# Designing a minibinder for an REase AHJR-like domain

Target, an REase AHJR-like domain-containing protein from a Syntrophomonadaceae bacterium: MTGFVYYTILCRMIKKYQSQGYEIVTGKHPDYPDDIDHLLHSYRPDLVAHRNGSYLICDVETVETIDMNETIKHWELISNSKYSLDVALPINCYEHARSVAQKHQIQVLNWWKVLI

Starting binder, 71 residues: RKFKLSEEEKEAAEKLVEVYEKAKEEGYDDREIAIIVFKELIKLYEQEENEVVREALKKEIKEYAEYLLSQ

The site centers on the target's first helix, including Phe4, Tyr7 and Arg12. Nearby lie an acidic patch (Asp46, Asp59, Glu61) and the terminal Leu115 and Ile116. All structures and binding changes here are computed, not measured.

Each round mutates the template, the best design so far. Mutations always refer to the binder.

## Round 1

Problem: What does R1S/L57I do in the opening loop and helix 3?

Solution: The modelled interface improves, and this becomes the template. Ser1 gives up Arg1's salt bridges to the target's acidic patch, but binder Lys2 now pairs with Glu61, perhaps compensating. Ile57, like leucine, touches target Phe4. Neither mutation can be credited alone.

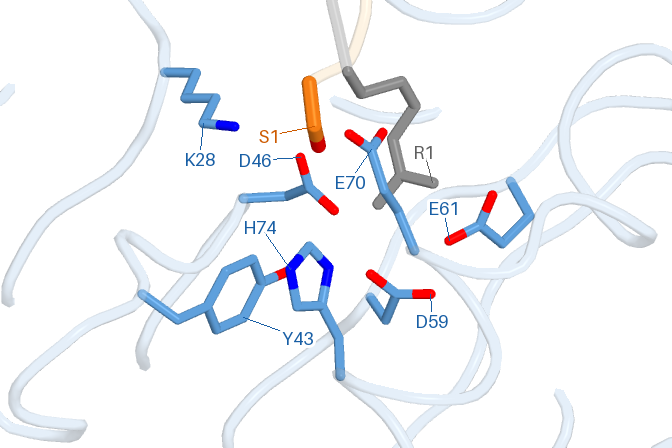
R1S near target Asp46, Asp59 and Glu61, with the old side chain gray, the new orange and target residues blue. In every panel, a dashed line is a polar contact in that particular model; the discussion ignores those that don't recur across predictions.

## Round 2

Problem: How does E21L/E55A fare in helices 1 and 3?

Solution: It is a poorer predicted binder. Leu21 still meets target Lys15 but cannot complement its charge, a possible cost. Position 55 has no lasting target contact either way.

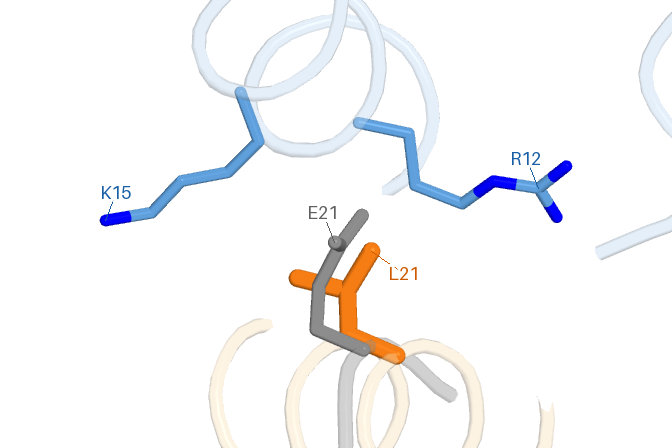
E21L beside target Arg12 and Lys15.

## Round 3

Problem: What follows from K2N/A12V in the loop and helix 1?

Solution: It scores far below the template, with no reliable placement on the target. Asparagine cannot reproduce Lys2's salt bridges to the acidic patch, and valine may crowd target Phe4 where Ala12 fits. Either could be responsible.

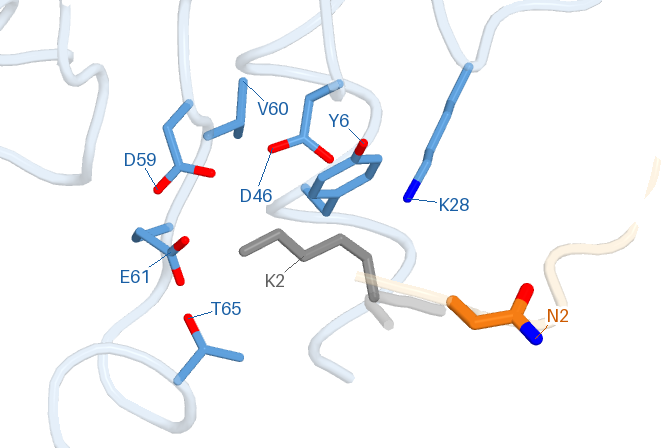
K2N near target Asp46, Asp59 and Glu61.

## Round 4

Problem: How does helix 1 respond to L16Y?

Solution: The mutation is computed to be highly unfavorable, leaving the binder's position uncertain. Leu16 rests against target Ile116, in a space that may not suit a larger ring with a polar tip.

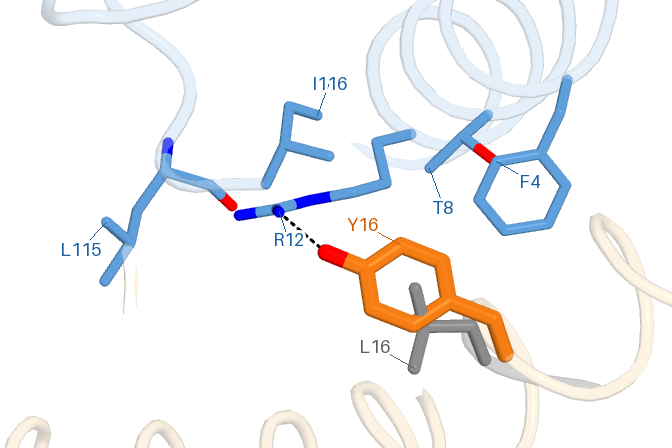
L16Y among target Phe4, Thr8 and Ile116.

## Round 5

Problem: What happens when E14D/E60D shortens two helical side chains?

Solution: Predicted binding is severely impaired, and no dependable arrangement emerges. Glu14 hydrogen-bonds to target Tyr7, while Glu60 lies against Val5 and Ile116. Aspartate keeps the charge but has less reach and suits helices less, possibly hurting either position.

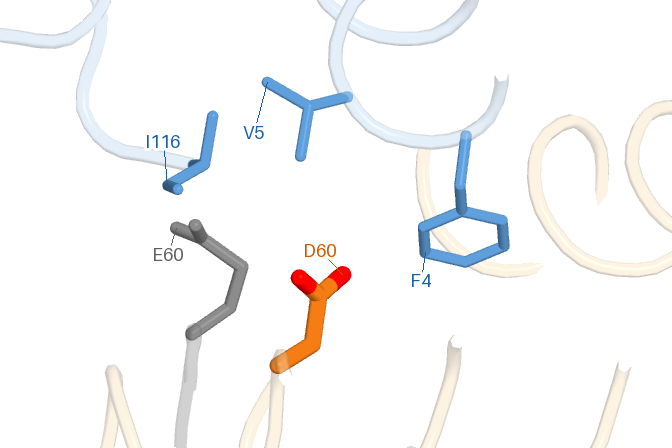
E60D near target Phe4, Val5 and Ile116.

## Round 6

Problem: What is the effect of F3W/K10D in the loop and helix 1?

Solution: The variant scores far below the template and cannot be placed with confidence. Tryptophan may overfill Phe3's niche by target Met1, Gly3 and Tyr6. Alternatively, aspartate may be too short to replace Lys10 along Tyr7.

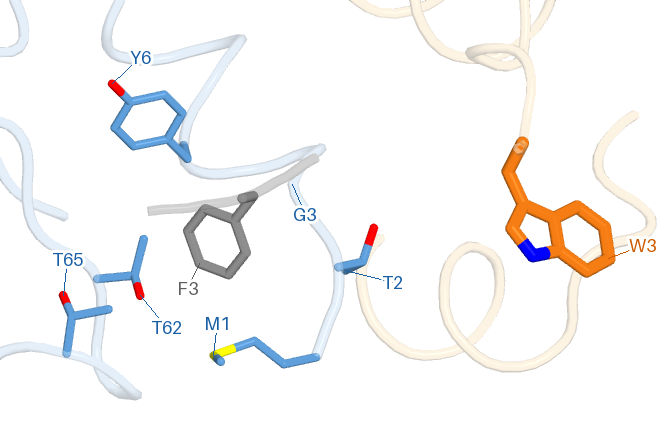
F3W, laid onto the earlier design's pose, near target Met1, Gly3 and Tyr6.

## Round 7

Problem: How does F3M compare at the same loop position?

Solution: The modelled interface deteriorates. Methionine keeps target Met1 and Tyr6 but loses Thr2, Gly3 and Thr65. A flat phenyl ring seems to fill this niche better than a flexible chain.

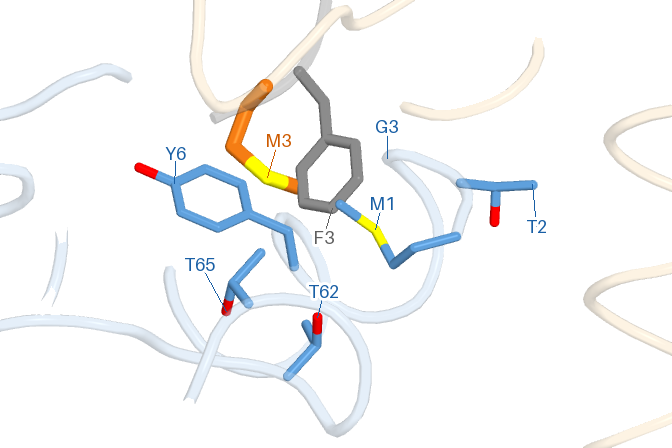
F3M near target Met1, Tyr6 and Thr65.

## Round 8

Problem: What does L5P do just before helix 1?

Solution: It is a far better predicted binder and becomes the template. Proline keeps leucine's contacts with target Gly3 and Tyr7. Binder Glu60 gains contact with Phe4, while Glu9 and Glu14 lose hydrogen bonds. These shifts hardly explain the gain; proline may stiffen the loop in a suitable shape.

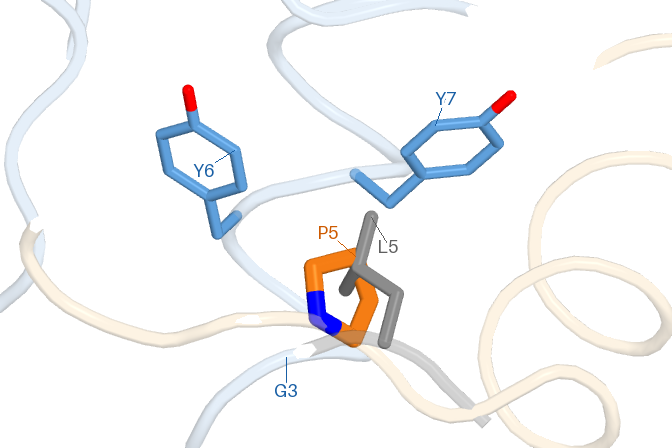
L5P beside target Gly3, Tyr6 and Tyr7.

## Round 9

Problem: How does V17R fare in helix 1?

Solution: It is predicted to impair binding greatly. Val17 nestles among target Thr8, Cys11 and Arg12, whereas arginine keeps only Cys11. Binder Tyr20 also loses its hydrogen bond to Arg12. Bulk and like-charge repulsion are plausible causes.

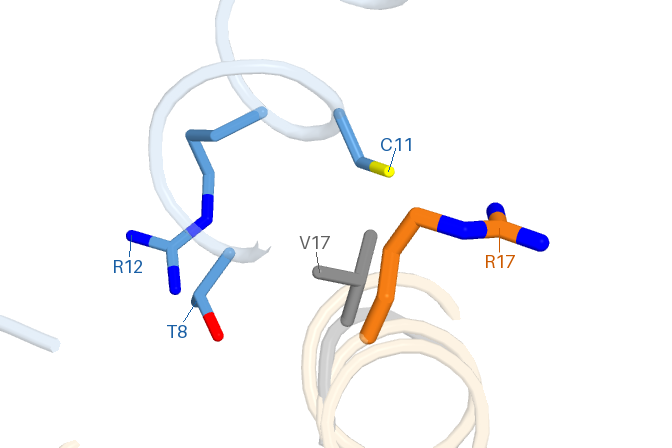
V17R among target Thr8, Cys11 and Arg12.

## Round 10

Problem: What comes of L41K/Y64P in helices 2 and 3?

Solution: The modelled interface deteriorates sharply. Position 41 leaves target Phe4 to hydrogen-bond with Ile116's backbone. Pro64 still touches Leu115, but loses tyrosine's hydrogen bonds to the Leu115 and Ile116 backbone and may distort its helix. Their separate costs are unknown.

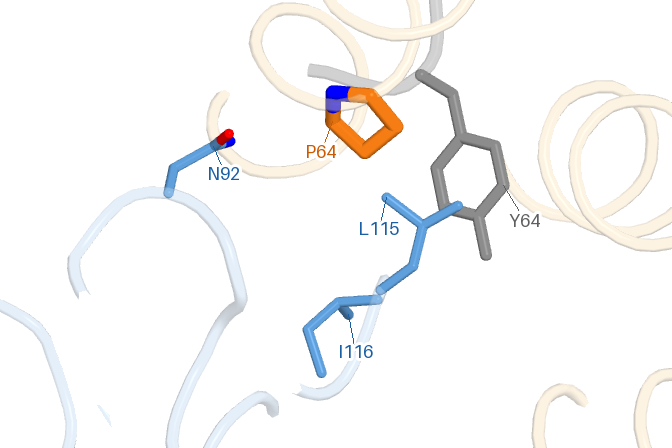
Y64P near target Asn92, Leu115 and Ile116.

## Round 11

Problem: What does V37T change in helix 2?

Solution: Predicted binding is essentially unchanged, so the template stays. Both similarly sized residues only graze target Ile116. Binder Tyr64 loses its hydrogen bond to Leu115's backbone without evident cost.

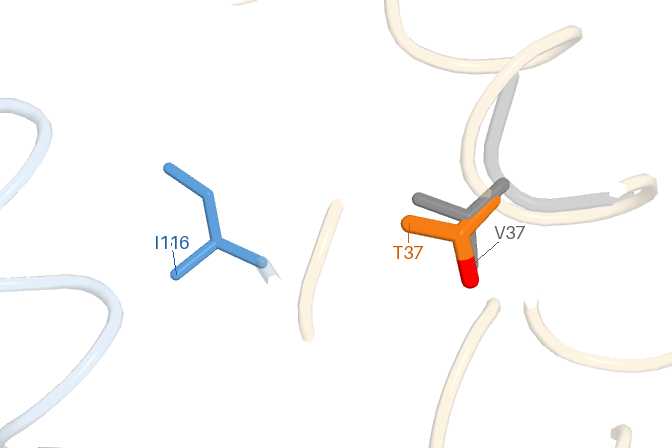
V37T beside target Ile116.

## Round 12

Problem: How does E9D fare early in helix 1?

Solution: It scores above the template and replaces it. Asp9 still touches target Gly3 and Phe4, but its hydrogen bond moves from Gly3's backbone to Phe4's. The shorter acid may better cap the target helix's exposed amides. Binder Ser1 also gains a hydrogen bond to Asp59, and Lys2 a salt bridge to Glu70.

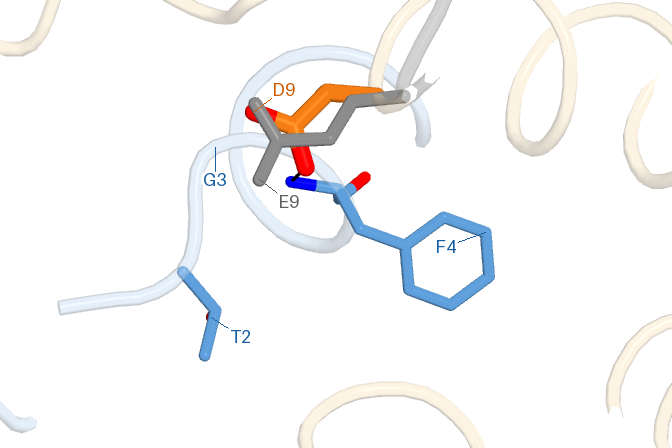
E9D near target Thr2, Gly3 and Phe4.

## Round 13

Problem: What results from K2M/L16Q in the loop and helix 1?

Solution: The pair is computed to be strongly unfavorable. Met2 loses lysine's salt bridge to target Glu70 and finds no stable partner. Gln16 hydrogen-bonds to Ile116's backbone but puts a polar group by Phe4, from which binder Leu41 and Ala56 disengage. Both mutations may contribute.

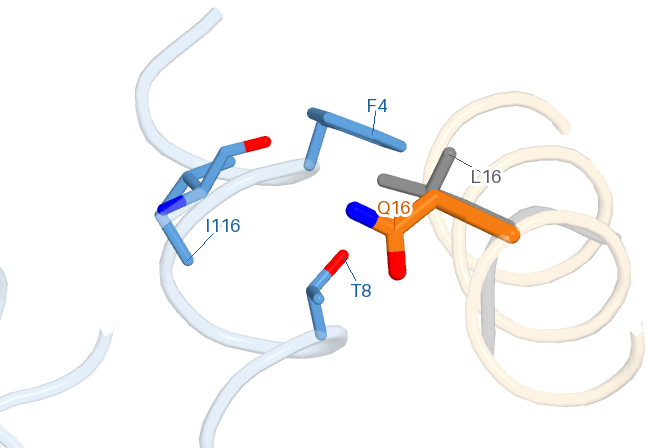
L16Q among target Phe4, Thr8 and Ile116.

## Round 14

Problem: How does V37L compare in helix 2?

Solution: It is a much poorer predicted binder. Leucine brushes target Leu115 as well as Ile116, and binder Ser1 loses its hydrogen bond to Asp59. The contacts explain little; since threonine is tolerated, extra bulk may disturb the binder's own packing.

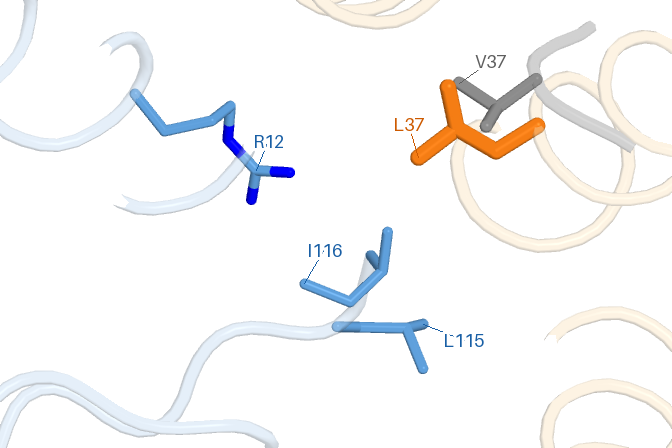
V37L near target Leu115 and Ile116.

## Round 15

Problem: What does L41V/Y67L do in helices 2 and 3?

Solution: It scores far below the template. Leu67 keeps target Leu115 and adds Ile91 and Asn92, but Val41 no longer reaches Phe4, and binder Ala56 loses it too. Looser enclosure of Phe4 is one possible cause, though neither mutation is isolated.

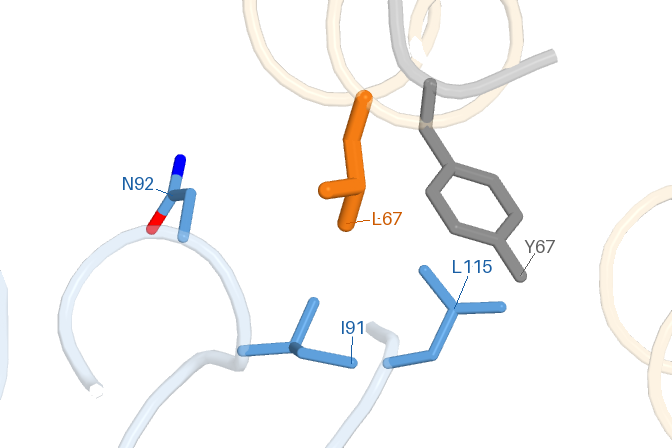
Y67L near target Ile91, Asn92 and Leu115, with the old binder laid onto the new pose.

## Round 16

Problem: How does helix 3 respond to A56Y/Y67W?

Solution: The modelled interface deteriorates greatly. Tyr56 retains target Phe4 and adds a hydrogen bond to Met1's backbone, while Trp67 stays on Leu115. Binder Ser1 loses hydrogen bonds to Asp59 and Val60, suggesting that one or both larger rings shift the binder.

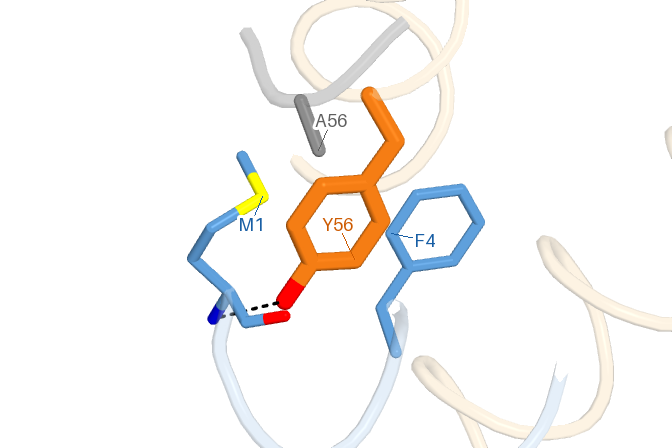
A56Y near target Met1 and Phe4, with the old binder laid onto the new pose.

## Round 17

Problem: What is the effect of Y67F alone?

Solution: It scores about level with the template, which is retained. The ring still rests on target Leu115, so the hydroxyl appears dispensable.

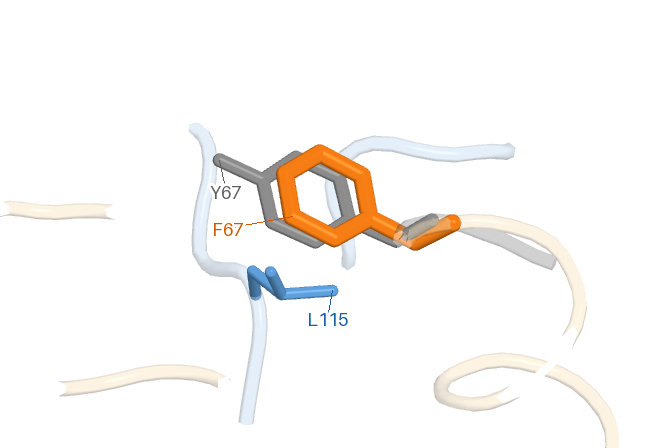
Y67F beside target Leu115.

## Round 18

Problem: How does K10F/Y20H fare in helix 1?

Solution: It is predicted to impair binding substantially. Phe10 keeps target Tyr7 and adds His29 and Pro30, while His20 preserves tyrosine's hydrogen bond to Arg12. However, binder Ser1 and Asp9 lose hydrogen bonds to the backbones of Val60 and Phe4. That rearrangement may matter, but its source is unclear.

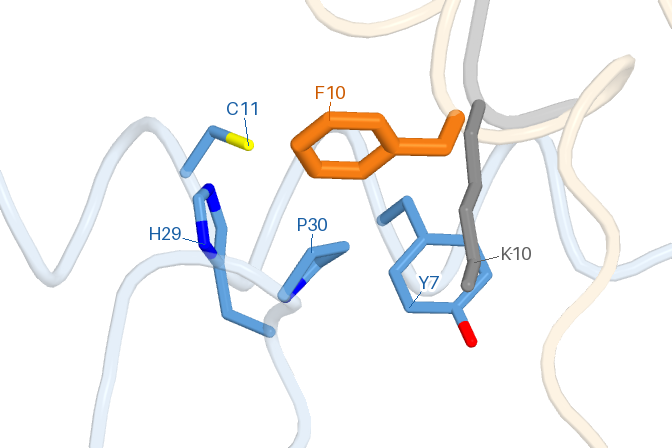
K10F near target Tyr7, His29 and Pro30.

## Round 19

Problem: What follows from V37Q/L41K in helix 2?

Solution: This is a far poorer predicted binder. Gln37 has no persistent target contact, and Lys41 again trades target Phe4 for Ile116. Every variant replacing Leu41 loses that Phe4 contact and scores poorly, though each carries a second mutation.

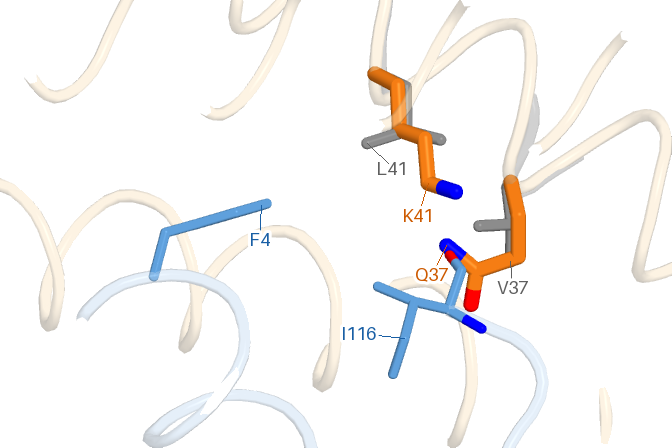
V37Q/L41K near target Phe4 and Ile116.

## What this target wants

The best design carries R1S/L5P/E9D/L57I and scores far above the start, with a confidently modelled interface.

Final sequence: SKFKPSEEDKEAAEKLVEVYEKAKEEGYDDREIAIIVFKELIKLYEQEENEVVREAIKKEIKEYAEYLLSQ

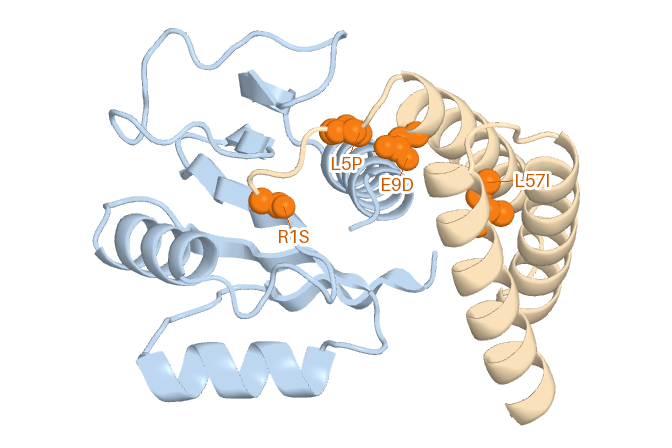
The final complex, with the target pale blue, the binder pale orange and side chains that differ from the start as orange spheres.

The predictions favor a snug nonpolar pocket around target Phe4, formed by binder Ala12, Ala13, Leu16, Leu41, Ala56 and Ile57. Along the same target helix, they favor phenylalanine at binder position 3, proline at 5, a short acid at 9 and compact valine at 17.

At the edges, the favored design holds the target's acidic residues with Ser1's backbone and a positive Lys2, meets Arg12 with Tyr20, and covers Leu115 and Ile116 with Tyr64. Position 67 accepts tyrosine or phenylalanine, and position 37 valine or threonine.

The predictions argue against tyrosine at 16, arginine at 17, leucine at 37 and methionine at 3. Paired mutations suggest, less firmly, keeping Lys2's charge and avoiding polar or bulkier residues around target Phe4. Extra contacts alone do not ensure better predicted binding.